The binder covered an exposed β-strand edge, a neighbouring hydrophobic patch and a C-terminal helix on its target, an arylsulfatase from the Terrabacteria group. All structures and binding outcomes described here were predicted by computation, and none was measured in an experiment.

Target sequence: MKRLSEGSVINIKNKSHAVTTEVVVPADGGSGVLIAQGGQYGGWSLYLHEGRLAYCYNMFGLQQYKTYSEGTVTPGEHQVRVEFSYDGGGLGKGGDVALFVDGEQVGSGRVEATVPMIFSADETTDLGEDTGTSVSDDYAPGASSFNGRVKWVQIDIDEAAENPDHFITPEERLRIAMARQ

Starting minibinder, 65 residues: GRYIPIYEEYDEDDGTRTTIYYNPDTNTTLIVIETPKYANIYIRMTPKATTEFIELLTEEERRRQ

Predicted starting complex, target first:
């Protein structure tokens, strides 16, 4: 029995945050959604588009703010990460976007304004696909499945997102994974 | 620091387990969402976000009653 909504549990609205995931990119190159929340009327998506790491922030379906890596993510195992640096000063402000692969910055962009309250009625969080309506118009509804493997996702909110290496070490991953014990 | 379990929920229909941990040394909250078919999701909140999370849980519980 689930008593918590996904919007309450994964609440990155109007906050600095980082989304980090370890993925296996297939030999033919990567495409598809790694993790997404929301849909065509508001949300965010971290995905591979034509081999490039991409991030889309969808403002109420009125504006999509997209950030792309300058190159492709090569085949094999990689840690990919988006950092969102919220401007602060209230709700609905903007923020700066930075993309990283294996700790190296590969892209930058900006979201001019964030959703102040809720993304949309479709606030599901999806791994390896973007079910329902698409957050980004880079992929069609029903055509968003990642062609590789997502090994784990970590979302760090506010000060937890600060990481001078832009990379979560295997030792830190082990400590977090062992928290259940 | 050490994460202390403070809440656990299991959904028998889809097999999802949600566990919430708290680290009193850093005032951080860790949420672990585990499903049988997909990768685990780990959400880590620091002092500011923890306060806002508690406020959201309180409002959500009020609406469920």

In the starting model, the binder's fourth strand paired with the target backbone at Val153, Ile155 and Ile157. Its helix lay against the target's N-terminal region, while its sheet reached target Ala179 and Arg180. Each round mutated the parent sequence, meaning the best binder up to that point.

## Round 1: Ile43

Ile43 to Leu was predicted to diminish binding. In the fourth strand, isoleucine had nestled against target Ile10, Ile155 and Ile157, whereas the leucine variant could not be placed reliably on the target. Because the two residues are equally large and hydrophobic, shape or isoleucine's preference for strands probably mattered. Ile43 was retained.

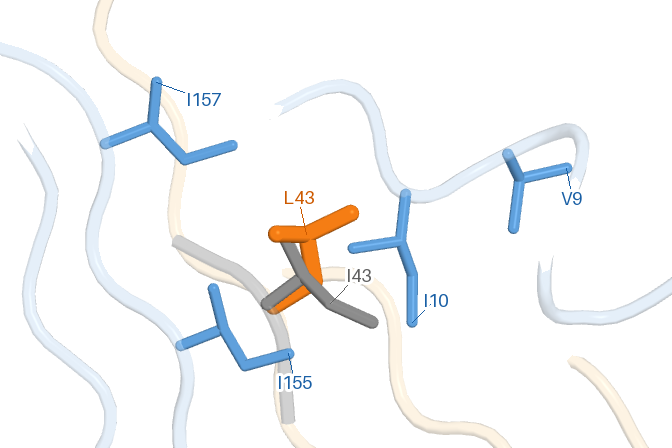
Ile43 to Leu, with the old side chain in gray, the new one in orange, and target Val9, Ile10, Ile155 and Ile157 in blue. The close-ups each come from a single predicted structure, whose polar contacts are dashed; the description keeps to bonds found in a majority of the models.

## Round 2: Tyr42 and Glu60

Tyr42 to Trp with Glu60 to Asp left predicted binding about the same. Tryptophan preserved the fourth strand's pairing and the contacts with target Gln154, Arg173 and Ile176, and added Ala177. In the binder helix, the shorter aspartate lost a hydrogen bond to target Ser8. These effects may have cancelled or both been small, and neither mutation was kept.

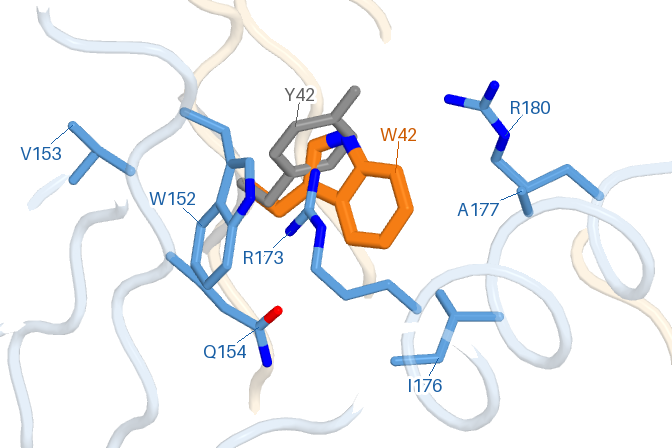
Tyr42 to Trp beside target Gln154, Arg173, Ile176 and Ala177.

## Round 3: Tyr38

Tyr38 to Lys was predicted to boost binding and entered the parent sequence. This loop tyrosine had rested on target Leu127, which lysine only grazed, so the contacts did not explain the gain. A positive charge may have suited the nearby target Glu129, although this model showed no salt bridge between them.

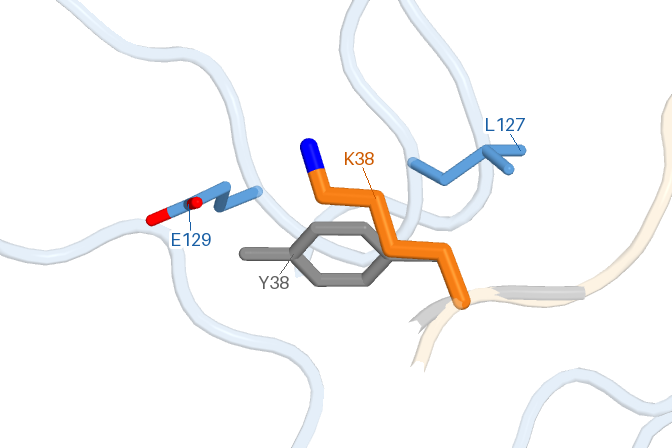
Tyr38 to Lys near target Leu127 and Glu129.

## Round 4: Glu12 and Thr19

Predicted binding hardly changed with Glu12 to Pro and Thr19 to Ile. Neither the loop position 12 nor the second-strand position 19 engaged the target steadily, before or after mutation. The parent sequence stayed as it was.

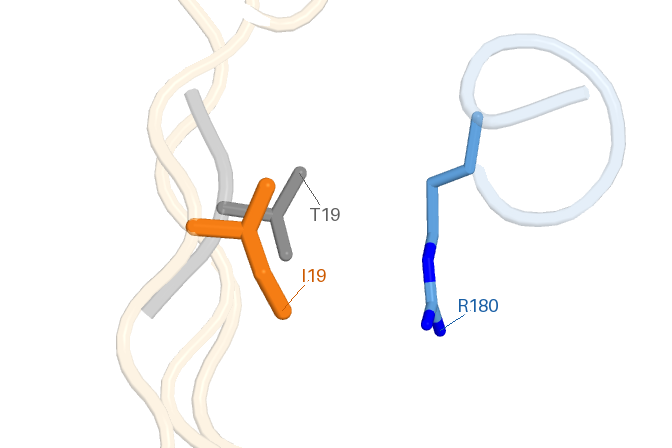
Thr19 to Ile with target Arg180.

## Round 5: Glu34

Shortening Glu34 to Asp was predicted to diminish binding, and the mutation was dropped. Either acid in this third-strand position formed a salt bridge with target Arg180, so that pairing did not explain the decline. Elsewhere, binder Tyr21 lost contact with target Ala179 and binder Arg64 lost its hydrogen bond to the target Arg3 backbone, although binder Lys38 gained a salt bridge to target Glu129.

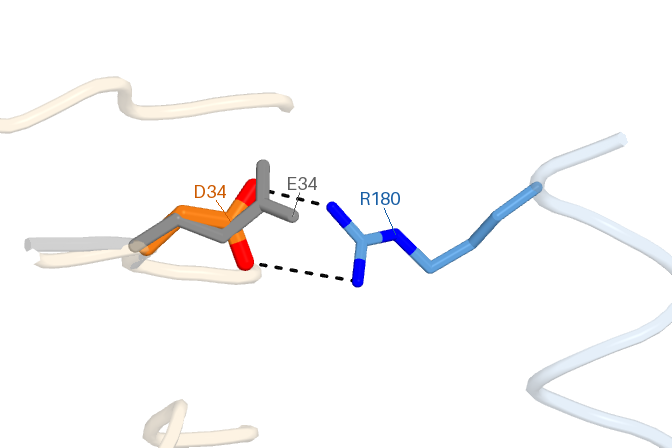
Glu34 to Asp beside target Arg180.

## Round 6: Tyr3 and Tyr21

Together, Tyr3 to Arg and Tyr21 to Met were predicted to diminish binding. In the second strand, methionine maintained the contacts with target Ala179 and Arg180, but the loop arginine scarcely reached Ala179, where tyrosine had rested. Losing that ring or adding positive charge near target Arg180 may have been costly, though the mutations were not tested separately. Both were discarded.

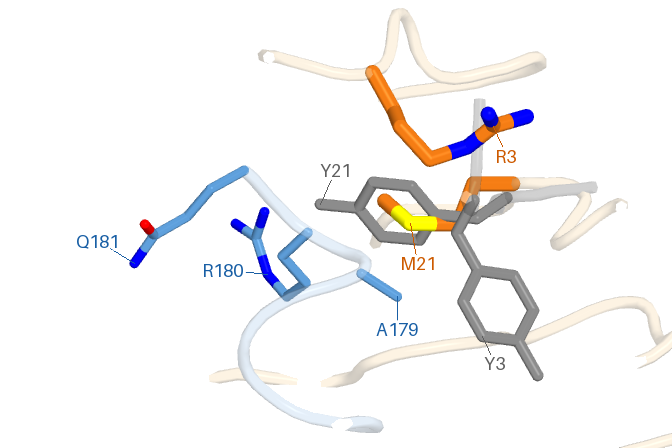
Tyr3 to Arg and Tyr21 to Met around target Ala179, Arg180 and Gln181.

## Round 7: Asp11 and Met45

Asp11 to Glu with Met45 to Ala had no clear effect on predicted binding and was not carried forward. The first-strand glutamate still touched target Arg3 but lacked aspartate's salt bridge. In the fourth strand, methionine had only brushed target Val9 and Ile157, and alanine still brushed the latter, suggesting there was little packing to lose.

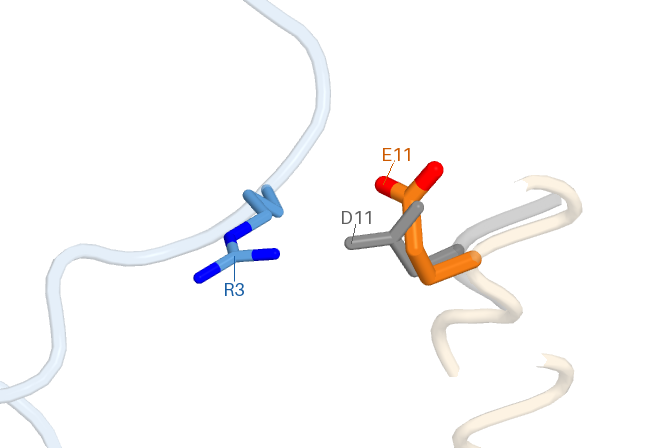
Asp11 to Glu next to target Arg3.

## Round 8: Glu9 and Lys38

Diminished binding was predicted for Glu9 to Ile combined with Lys38 to Phe, and the parent sequence stood. Position 9, in the first strand, gave up its contact with target Arg3 and its hydrogen bond to the target Leu4 backbone. Phenylalanine lay against target Leu127, much as tyrosine had. The result was consistent with lysine suiting this loop better than an aromatic ring, but either mutation could have contributed.

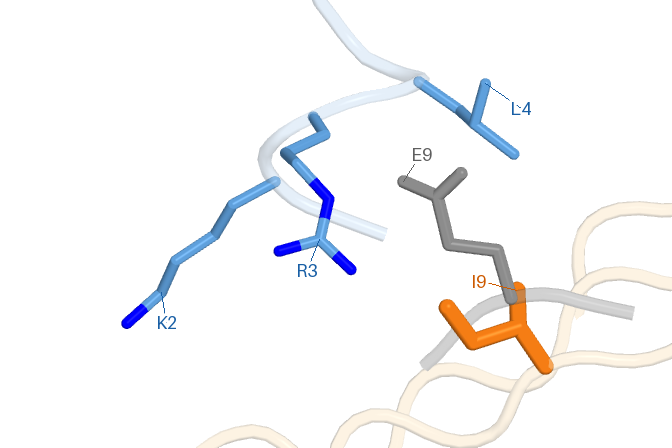
Glu9 to Ile near target Lys2, Arg3 and Leu4.

## Round 9: Glu9 and Arg64

Pairing Glu9 to Ile with Arg64 to Asp left predicted binding essentially unchanged. Isoleucine now leaned on target Leu4, while position 64 in the helix exchanged a hydrogen bond to the target Arg3 backbone for a salt bridge with target Lys2. Tolerance of isoleucine here pointed toward phenylalanine as the liability in round 8, unless aspartate compensated. The pair was not adopted.

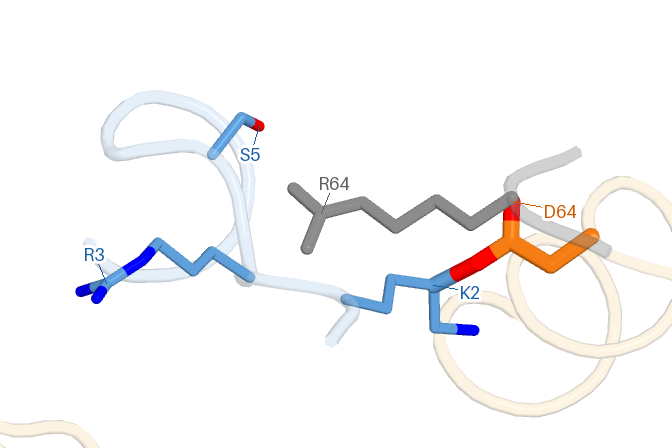
Arg64 to Asp with target Lys2, Arg3 and Ser5.

## Round 10: Glu34 and Ile43

Glu34 to Gln plus Ile43 to Leu was predicted to diminish binding and was set aside. Glutamate had paired with target Arg180 and isoleucine had met the hydrophobic patch, but the variant yielded no dependable arrangement. Leucine alone had done likewise in round 1, so glutamine's effect could not be judged.

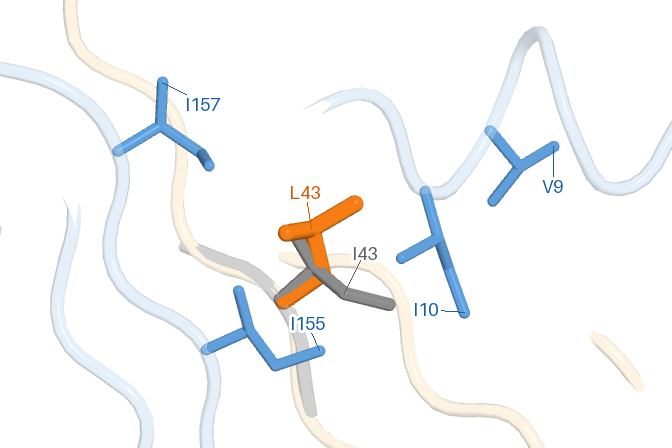
Ile43 to Leu among target Val9, Ile10, Ile155 and Ile157.

## Round 11: Lys48

Lys48 to Val made little difference to predicted binding. This helix lysine had only skimmed target Asp158, and valine made no lasting contact, suggesting that the charge contributed little. Lysine remained in the parent sequence.

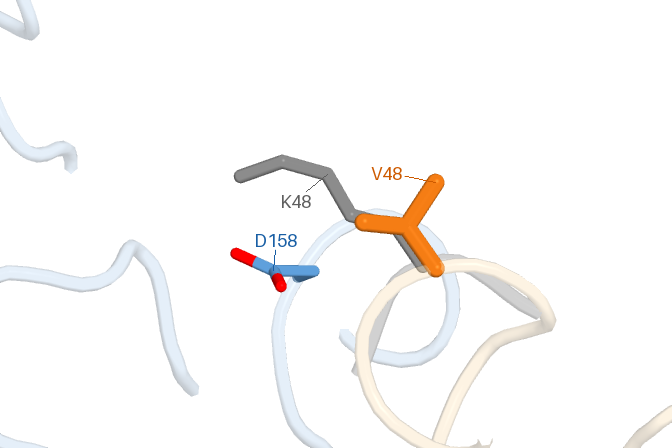
Lys48 to Val near target Asp158.

## Round 12: Phe53

Changing Phe53 to Gln was predicted to diminish binding. The helix phenylalanine had lain against target Ser8, whereas glutamine made no consistent contact and the binder sat differently on the target. The large nonpolar ring may have helped hold the helix in position, and it was retained.

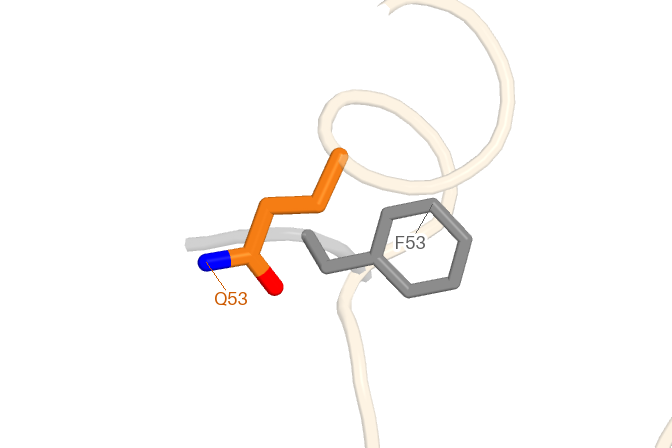
Phe53 to Gln, with the old binder superimposed on the new pose and no target residue near enough to draw.

## Round 13: Asn40

Asn40 to Phe was predicted to diminish binding and was not kept. This loop position, just before the fourth strand, preserved its backbone hydrogen bond with target Val153, but the ring found no packing partner. Binder Ala39 lost contact with target Val150, and binder Glu34 lost its salt bridge to target Arg180, so the added bulk may have disturbed the local fit.

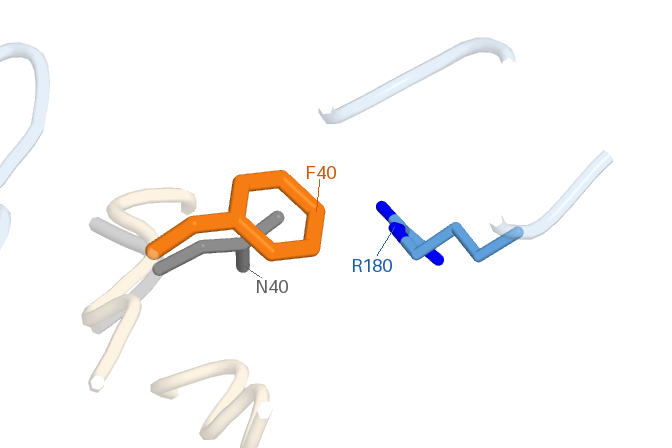
Asn40 to Phe with target Arg180.

## Round 14: Ile43

Ile43 to Lys was predicted to diminish binding sharply. Isoleucine's fit against target Ile10, Ile155 and Ile157 gave way to a complex that could not be modelled with confidence. Burying a charge among these nonpolar side chains would probably be costly, and the parent sequence was left unchanged.

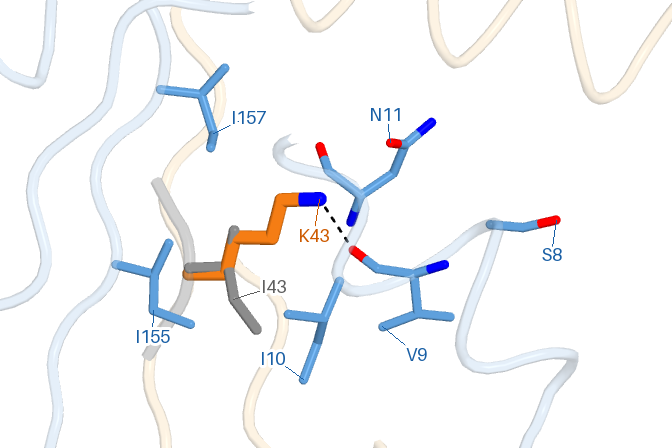
Ile43 to Lys amid target Ser8, Val9, Ile10, Asn11, Ile155 and Ile157.

## Round 15: Thr16 and Thr46

Thr16 to Val with Thr46 to Gly was predicted to boost binding greatly, and both joined the parent sequence. Position 16, in the second strand, made no stable target contact in either form. In the loop after the fourth strand, threonine had hydrogen-bonded to target Glu159 and touched target Ala160. Glycine instead formed a backbone hydrogen bond with target Ile157, its flexibility perhaps allowing the strand pairing to extend.

At the strand's other end, binder Lys38 gained a hydrogen bond to the target Leu127 backbone and a salt bridge with target Glu129. Binder Glu52 also no longer sat close to the like-charged target Asp158. The contacts made glycine the likelier cause, but valine's preference for strands could have helped, and neither was tested alone.

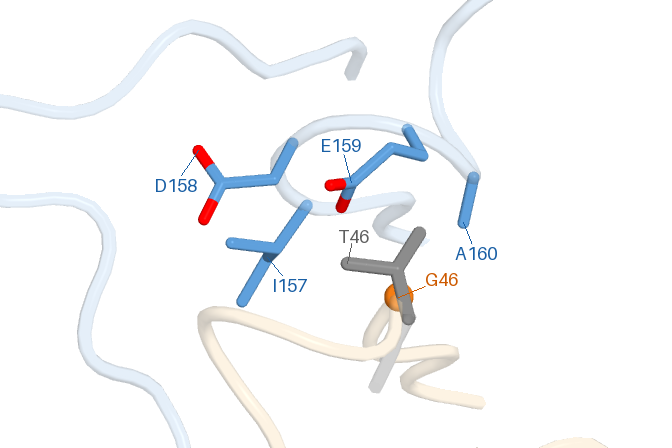
Thr46 to Gly beside target Ile157, Asp158, Glu159 and Ala160.

## Round 16: Val32 and Glu34

Val32 to Ile and Glu34 to Arg were together predicted to boost binding and were carried forward. Both third-strand positions lost contact with target Arg180, which glutamate by then only grazed. Isoleucine lightly touched target Ile176 and Ala177, and arginine had no steady partner. Binder Tyr21 and Leu30 shifted onto target Ala179, suggesting a reseating against the target's C-terminal end, although the contacts did not clearly explain the gain.

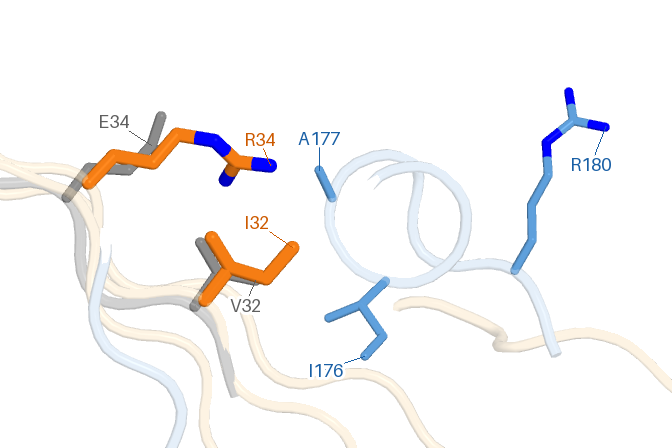
Val32 to Ile and Glu34 to Arg near target Ile176, Ala177 and Arg180.

## Round 17: Arg44

Mutating Arg44 to Gln was predicted to diminish binding. Glutamine preserved the fourth strand's backbone pairing and hydrogen-bonded to target Asp156. However, arginine's salt bridges to target Asp156 and Glu172 disappeared, along with its hydrogen bond to the target Ala160 backbone. This acidic site appeared to prefer a long, positive side chain, and arginine stayed.

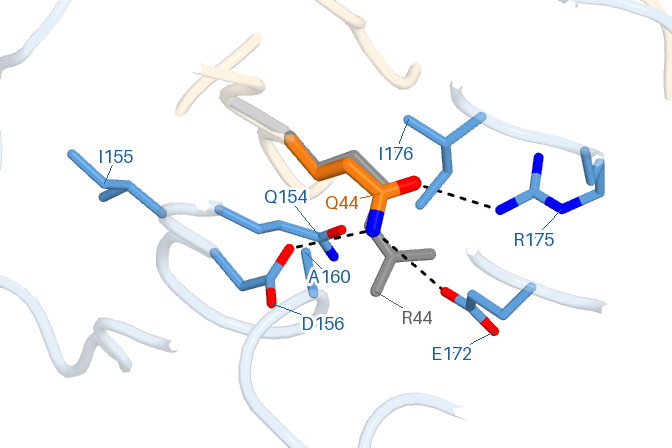
Arg44 to Gln among target Asp156, Ala160, Glu172 and Ile176.

## Round 18: Ile4 and Thr26

No appreciable change in binding was predicted for Ile4 to Val with Thr26 to Lys. Position 4, in the first strand, had no regular target contact either way, and loop position 26 lost only a glancing touch of target Gln181. Neither mutation was retained.

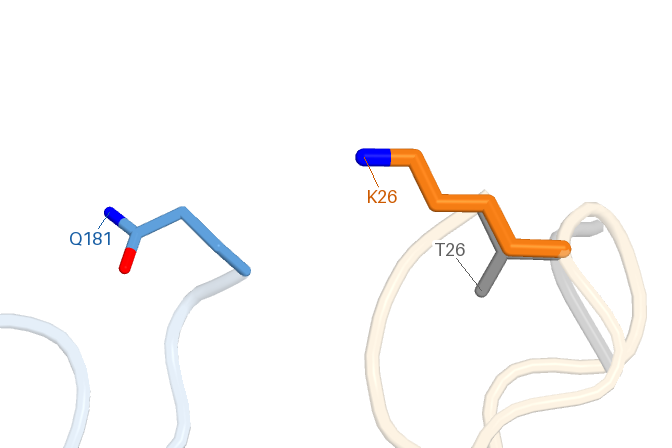
Thr26 to Lys near target Gln181.

## The final design and what the target favored

The best design came from round 16 and carried Thr16 to Val, Val32 to Ile, Glu34 to Arg, Tyr38 to Lys and Thr46 to Gly. It was predicted to bind far better than the starting design, with a confidently modelled interface.

Final sequence: GRYIPIYEEYDEDDGVRTTIYYNPDTNTTLIIIRTPKKANIYIRMGPKATTEFIELLTEEERRRQ

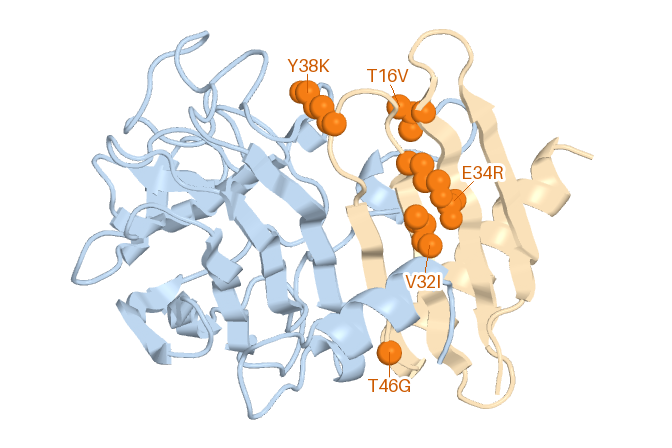
The final complex, with the target in pale blue, the binder in pale orange and side chains that differ from the start as orange spheres.

The predictions favored a binder strand paired along target Val153 to Ile157. On that strand, Ile43 supplied a β-branched side chain for the hydrophobic patch, Arg44 a positive charge for target Asp156 and Glu172, and position 42 an aromatic ring for the target's C-terminal helix. At its ends, the favored designs had lysine at position 38, near target Glu129, and glycine at position 46, introduced alongside Val16. A salt bridge from position 34 to target Arg180 appeared dispensable, at least with Ile32 present.

The predictions argued against leucine and especially lysine at binder position 43, glutamine in place of Arg44 or Phe53, aspartate at position 34, and aromatic bulk at positions 38 and 40.